An arginine on a helix of the target stands at the centre of this site, offering a positive charge at its tip and a hydrocarbon stem for nonpolar groups to lie against. The target is an excisionase-family DNA binding domain-containing protein from Geodermatophilus, and the binder is a helical miniprotein of 94 residues.

Target sequence: MTSTTGRSSASDLMTLAETAAYLRTPVATLRYWRHLGEGPAGFRLGRRVMFKRADVDAWLDARRRTETH

Starting binder: SSQEYVVGILREILLEEGFSEAEIDRNLAAVTAAVGSSAREFRRGARRSIERAVRAARPEVRERLRRELKAAVATVLLASGEIDERQARAFKEQ

This is the structural model for those sequences.
Amino acid sequence: MTSTTGRSSASDLMTLAETAAYLRTPVATLRYWRHLGEGPAGFRLGRRVMFKRADVDAWLDARRRTETH
Amino acid sequence: SSQEYVVGILREILLEEGFSEAEIDRNLAAVTAAVGSSAREFRRGARRSIERAVRAARPEVRERLRRELKAAVATVLLASGEIDERQARAFKEQ
């Protein structure tokens, strides 16, 4: 089933640092976005803030749509 | 405020590194007690406050803490208009 083109799991989780790298932005910028209530949605899991890749991708898609219009 | 943002970042990093709530509270109290009450005093004392937080932390987290706190201070001062981009870069490099 590795030939499936879509995401097969909502468990694709990223740390804050991994998310910043994925977005190609400094960690401090992502932290500040979160402080302002902006940026991709994250949640606390134990001692860390985690991000679902799907939520980060959805946030990116939303930004592209607002810039197109 | 700028101070509240940076204190919040310090708390998050210490939590991630496994410090207890009591240890975190003691570190935050020491840092906030050393910082003056105005934004100007915060800016002037930011490096000293960073080094106090770093010195209070376990050795293995010090490099991360210094780097992240410098970035946090630079970010909030830039966003508030207290410094420009050149000054923010210089702050992080010192």

All structures and changes in binding described here come from computation, and none has been measured in the laboratory.

The central arginine is the target's Arg31. At the start, the binder's Glu12 and Glu68 form salt bridges with it, Ile9 rests against it, and Arg64 brings a like charge close. Glu12 also pairs with target Arg44, and the backbone of binder Glu16 hydrogen-bonds to Arg47 in a target loop. The target's Tyr32 and His35 form an aromatic patch: binder Tyr5 covers both, while Thr75 and Ala79 lie against Tyr32. Every change below is made in the binder and judged against the working design, the best so far.

The variant with Ile13 to Val and Ala79 to Thr is predicted to bind the target far worse. Ile13, in helix 1, grazes Arg31, and Ala79, in helix 4, sits against Tyr32. The variant has no reliable placement, so the shorter side chain at 13 and the bulkier one at 79 cannot be judged separately.

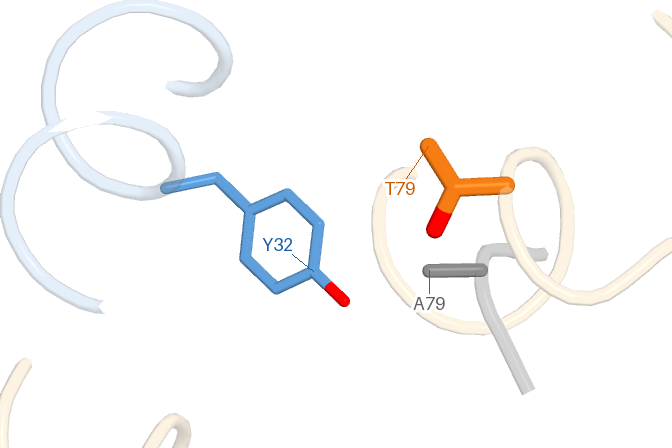
Ala79 to Thr beside Tyr32, with the old side chain in gray, the new one in orange and the target in blue. Throughout, dashed lines are the polar contacts of just the one model drawn; the text follows the consensus of the predictions, so the two can differ.

Glu16 to Val with Ala79 to Gly is probably looser than the working design, the model suggests. An acid disappears from near the target's arginines, and the methyl group against Tyr32 goes with it. Either could matter, and the pose is too uncertain to decide.

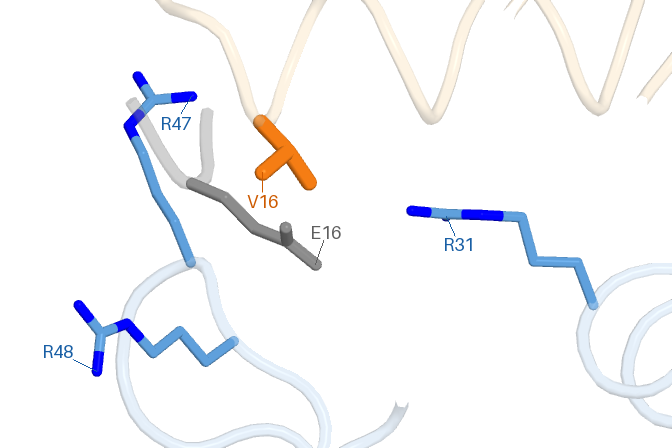
Glu16 to Val with target Arg31, Arg47 and Arg48.

For Ile13 to Thr with Glu68 to Arg, the modelled interface binds far worse. Position 13 becomes polar, and helix 4 trades a salt bridge to Arg31 for a like charge. Repulsion is a reasonable inference, though the changes come together and yield no dependable pose.

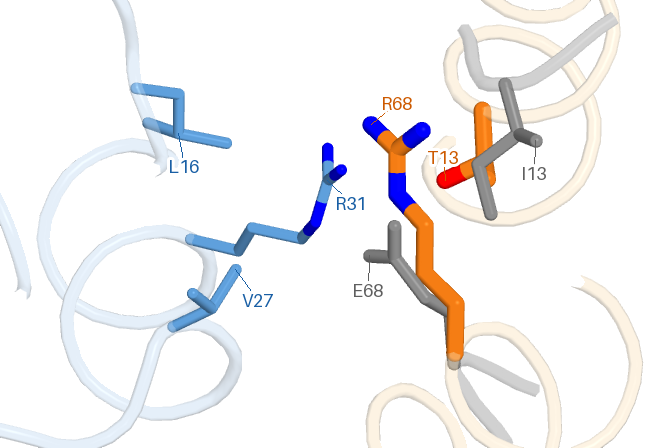
Glu68 to Arg and Ile13 to Thr, laid onto the earlier pose, with target Leu16, Val27 and Arg31.

Glu16 to Ala, on its own, is expected to bind much more weakly, and the binder no longer docks convincingly. Alanine could still make the backbone hydrogen bond to Arg47, so the loss more likely reflects the missing negative charge beside a basic surface.

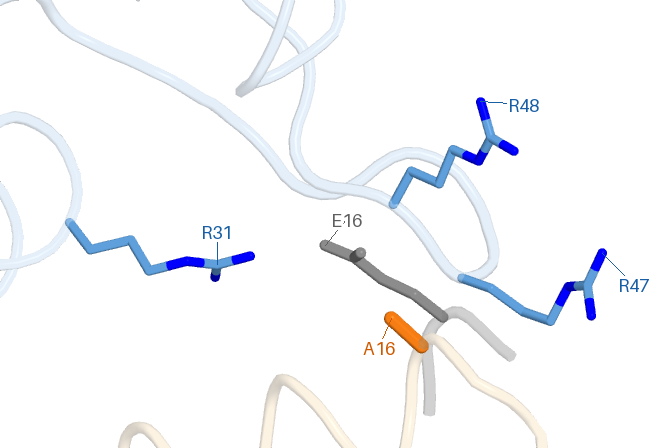
Glu16 to Ala, laid onto the earlier pose, with target Arg31, Arg47 and Arg48.

Ile9 to Glu comes out far looser in the prediction, with no settled pose. An acid near Arg31 looks attractive, but the isoleucine makes a nonpolar contact there. A carboxylate in its place may lose water without reaching the arginine's charged tip.

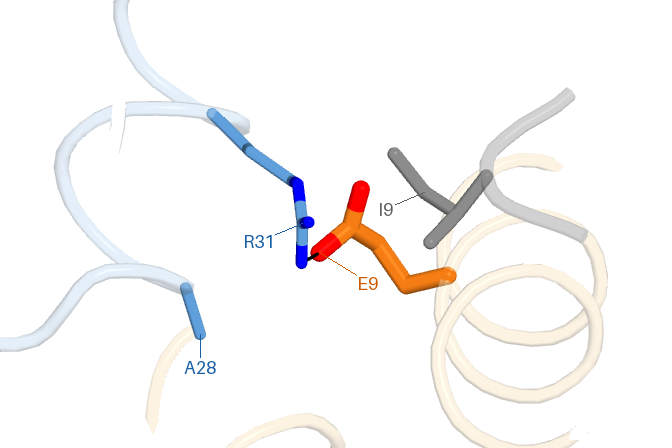
Ile9 to Glu with target Ala28 and Arg31.

With Leu15 to Pro and Gly18 to Ala, the computed interface is far weaker and its placement unclear. Leu15 only brushes Arg44 and Arg47, and Gly18, in the following loop, brushes Arg47. Proline lacks the amide hydrogen a helix needs, so distortion of helix 1 is a plausible cause, though untested alone.

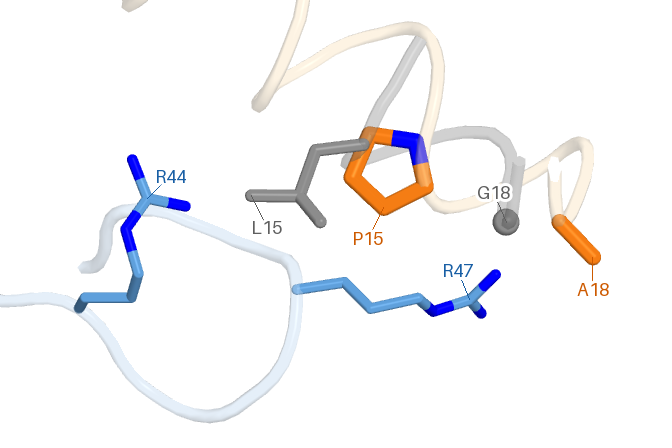
Leu15 to Pro and Gly18 to Ala, laid onto the earlier pose, with target Arg44 and Arg47.

The Glu12 to Arg variant is predicted to bind far worse. The glutamate bridges Arg31 and Arg44, whereas arginine presumably repels both, and no credible complex emerges.

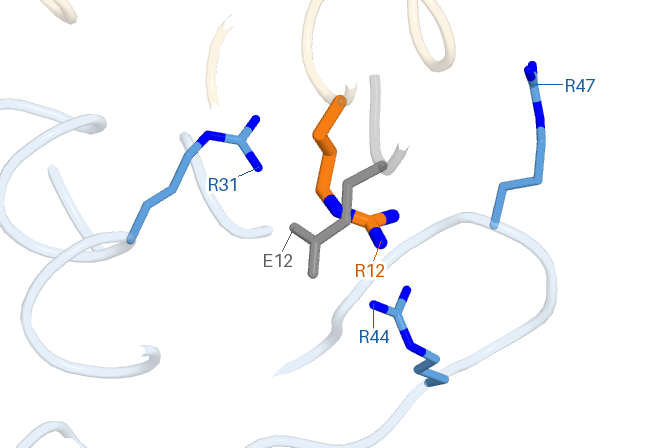
Glu12 to Arg with target Arg31, Arg44 and Arg47.

Glu16 to Lys with Glu17 to Phe is, by calculation, much looser than the working design. Glu16 bonds to Arg47 through its backbone, and Glu17 lightly touches the same residue. The new pose is unresolved, but replacing these acids with a base and an aromatic ring probably weakens attraction to the arginines. The starting design still stands.

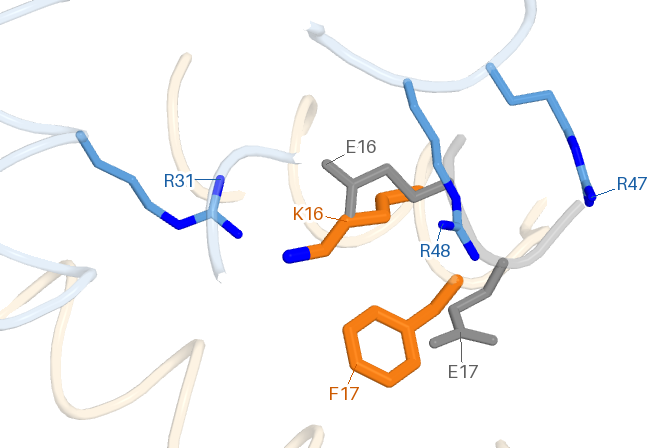
Glu16 to Lys and Glu17 to Phe, laid onto the earlier pose, with target Arg31, Arg47 and Arg48.

For Arg64 to Ala with Ala79 to Gly, the modelled interface binds far better, and both changes are carried forward. Ala64 has no lasting target contact, so the like charge near Arg31 is gone, while Gly79 only skims Tyr32. Helix 1 also settles differently. Tyr5 gives up its packing on Tyr32 and its hydrogen bond to that residue's backbone, and reaches target Leu36. Ile9 gains His35, and Ile13 closes onto Arg31. Relief of repulsion and extra room for Tyr32 may both contribute, since neither change is isolated.

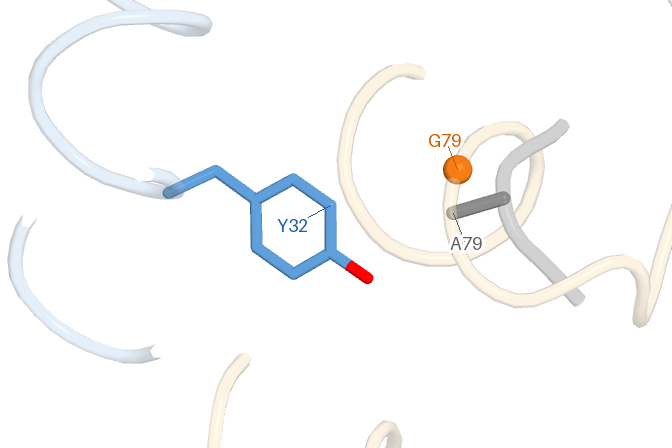
Ala79 to Gly beside target Tyr32.

The Val76 to Ile variant is expected to bind far worse. Both side chains lie against Tyr32 from helix 4, so the contacts do not explain the drop. The extra carbon may crowd a close fit.

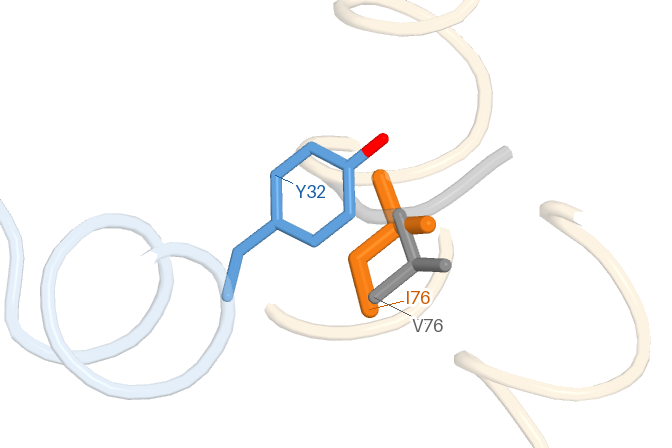
Val76 to Ile beside target Tyr32.

Tyr5 to Ile is probably tighter than the working design, according to the model, and is kept. Tyrosine lies against His35 and Leu36, whereas isoleucine holds His35 and exchanges Leu36 for Tyr32. The smaller, branched side chain seems to fit the two adjacent rings better.

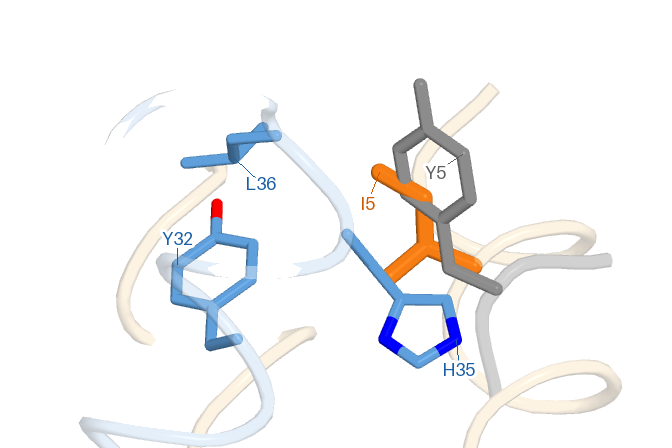
Tyr5 to Ile with target Tyr32, His35 and Leu36.

For Glu17 to Asn, the computed interface binds about the same, and the change is not adopted. Neither residue keeps steady contact with the target, which suggests that this acid is dispensable in the present pose.

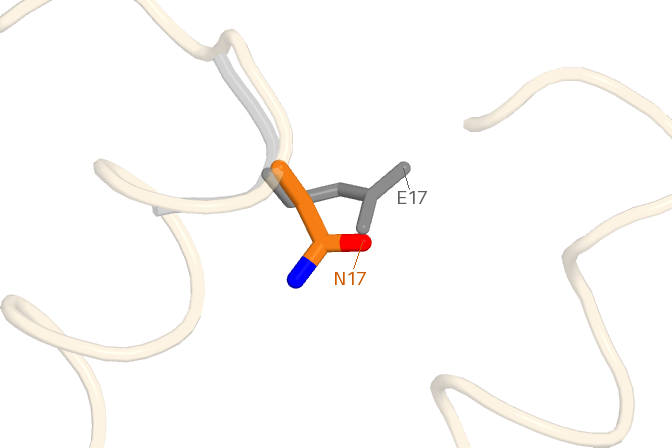
Glu17 to Asn, with no target residue near enough to draw.

The variant with Arg43 to Met and Val76 to Thr is predicted to bind much as before, and is set aside. Position 43, in helix 3, stays clear of the target. Thr76 meets Tyr32 as valine does, and the backbone of Gly79 gains a hydrogen bond to that tyrosine, but Ile5 loses His35 and Thr75 loses Tyr32. Threonine is close to valine in size and isoleucine is larger, so bulk may matter more than polarity at 76.

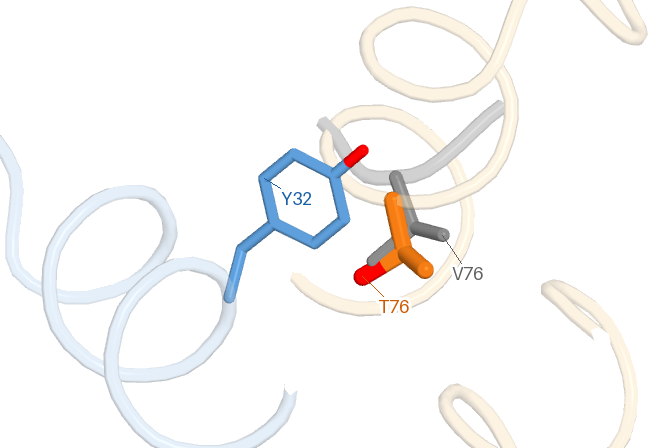
Val76 to Thr beside target Tyr32.

Glu12 to Pro with Gly79 to Leu is modelled as far looser. In the working design, Glu12 pairs with Arg31 and Arg34 and lies against target Val49, whereas proline hardly reaches Arg31 and may bend helix 1. Leu79 presses on target Thr29 and Tyr32, while Tyr32 loses its contact with Thr75 and its hydrogen bond from the backbone of binder Ser80. Both parts of the interface are disturbed, so the cost cannot be divided.

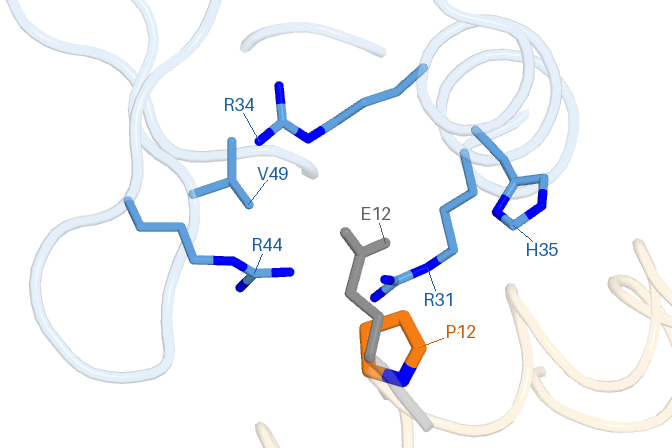
Glu12 to Pro with target Arg31, Arg34, His35, Arg44 and Val49.

With Gly18 to Val and Ala71 to Val, the predicted interface binds no differently to speak of, and the working design stays. Val18 makes fuller contact with Arg47, while Val71, like the alanine, only grazes target Ala28. Added nonpolar surface at these margins appears to bring little.

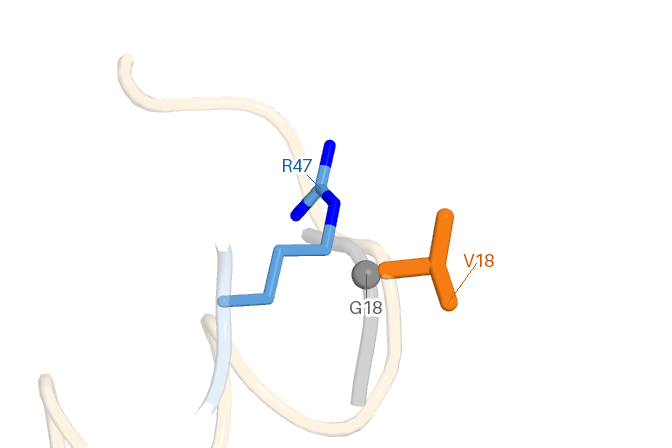
Gly18 to Val beside target Arg47.

The variant with Gly8 to Glu and Ile9 to Ala is expected to bind about as well, and is not kept. Position 8 brushes His35 either way. Ala9 retains Arg31 but loses His35, and Glu12 gains a salt bridge to Arg44. These shifts may offset each other. Set beside the Glu9 variant, this suggests that position 9 tolerates a smaller nonpolar group more readily than a charge.

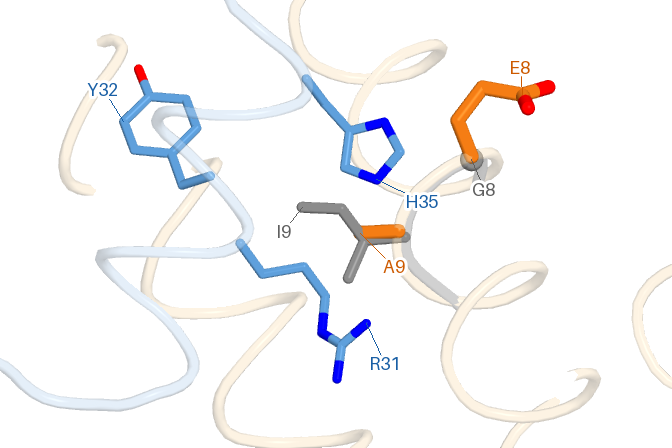
Ile9 to Ala and Gly8 to Glu with target Arg31, Tyr32 and His35.

The best design overall carries Tyr5 to Ile, Arg64 to Ala and Ala79 to Gly. It is predicted to bind far better than the start, with a confidently modelled interface.

Final binder: SSQEIVVGILREILLEEGFSEAEIDRNLAAVTAAVGSSAREFRRGARRSIERAVRAARPEVREALRRELKAAVATVLLGSGEIDERQARAFKEQ

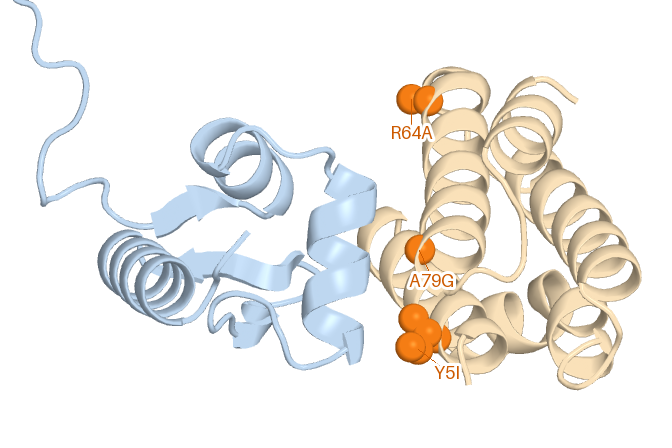
The final complex, with the target in pale blue, the binder in pale orange and the changed side chains as orange spheres.

For this target, the predictions favor a binder that surrounds Arg31 with acids at positions 12, 16 and 68, with Glu12 also reaching Arg34. Nonpolar side chains at 9 and 13 lie against the same arginine, and a neutral residue at 64 avoids placing a like charge beside it. The binder's backbone at Leu15 and Phe19 hydrogen-bonds to Arg47, which argues for leaving the end of helix 1 and its loop undistorted.

At the target's aromatic patch, the predictions favor compact side chains: isoleucine at 5 across Tyr32 and His35, threonine at 75, a valine-sized residue at 76, and glycine at 79, beside the backbone hydrogen bond from Ser80 to Tyr32. They argue against positive charge facing the arginines, an acid at 9, proline in helix 1, and added bulk at 76 or, less certainly, at 79.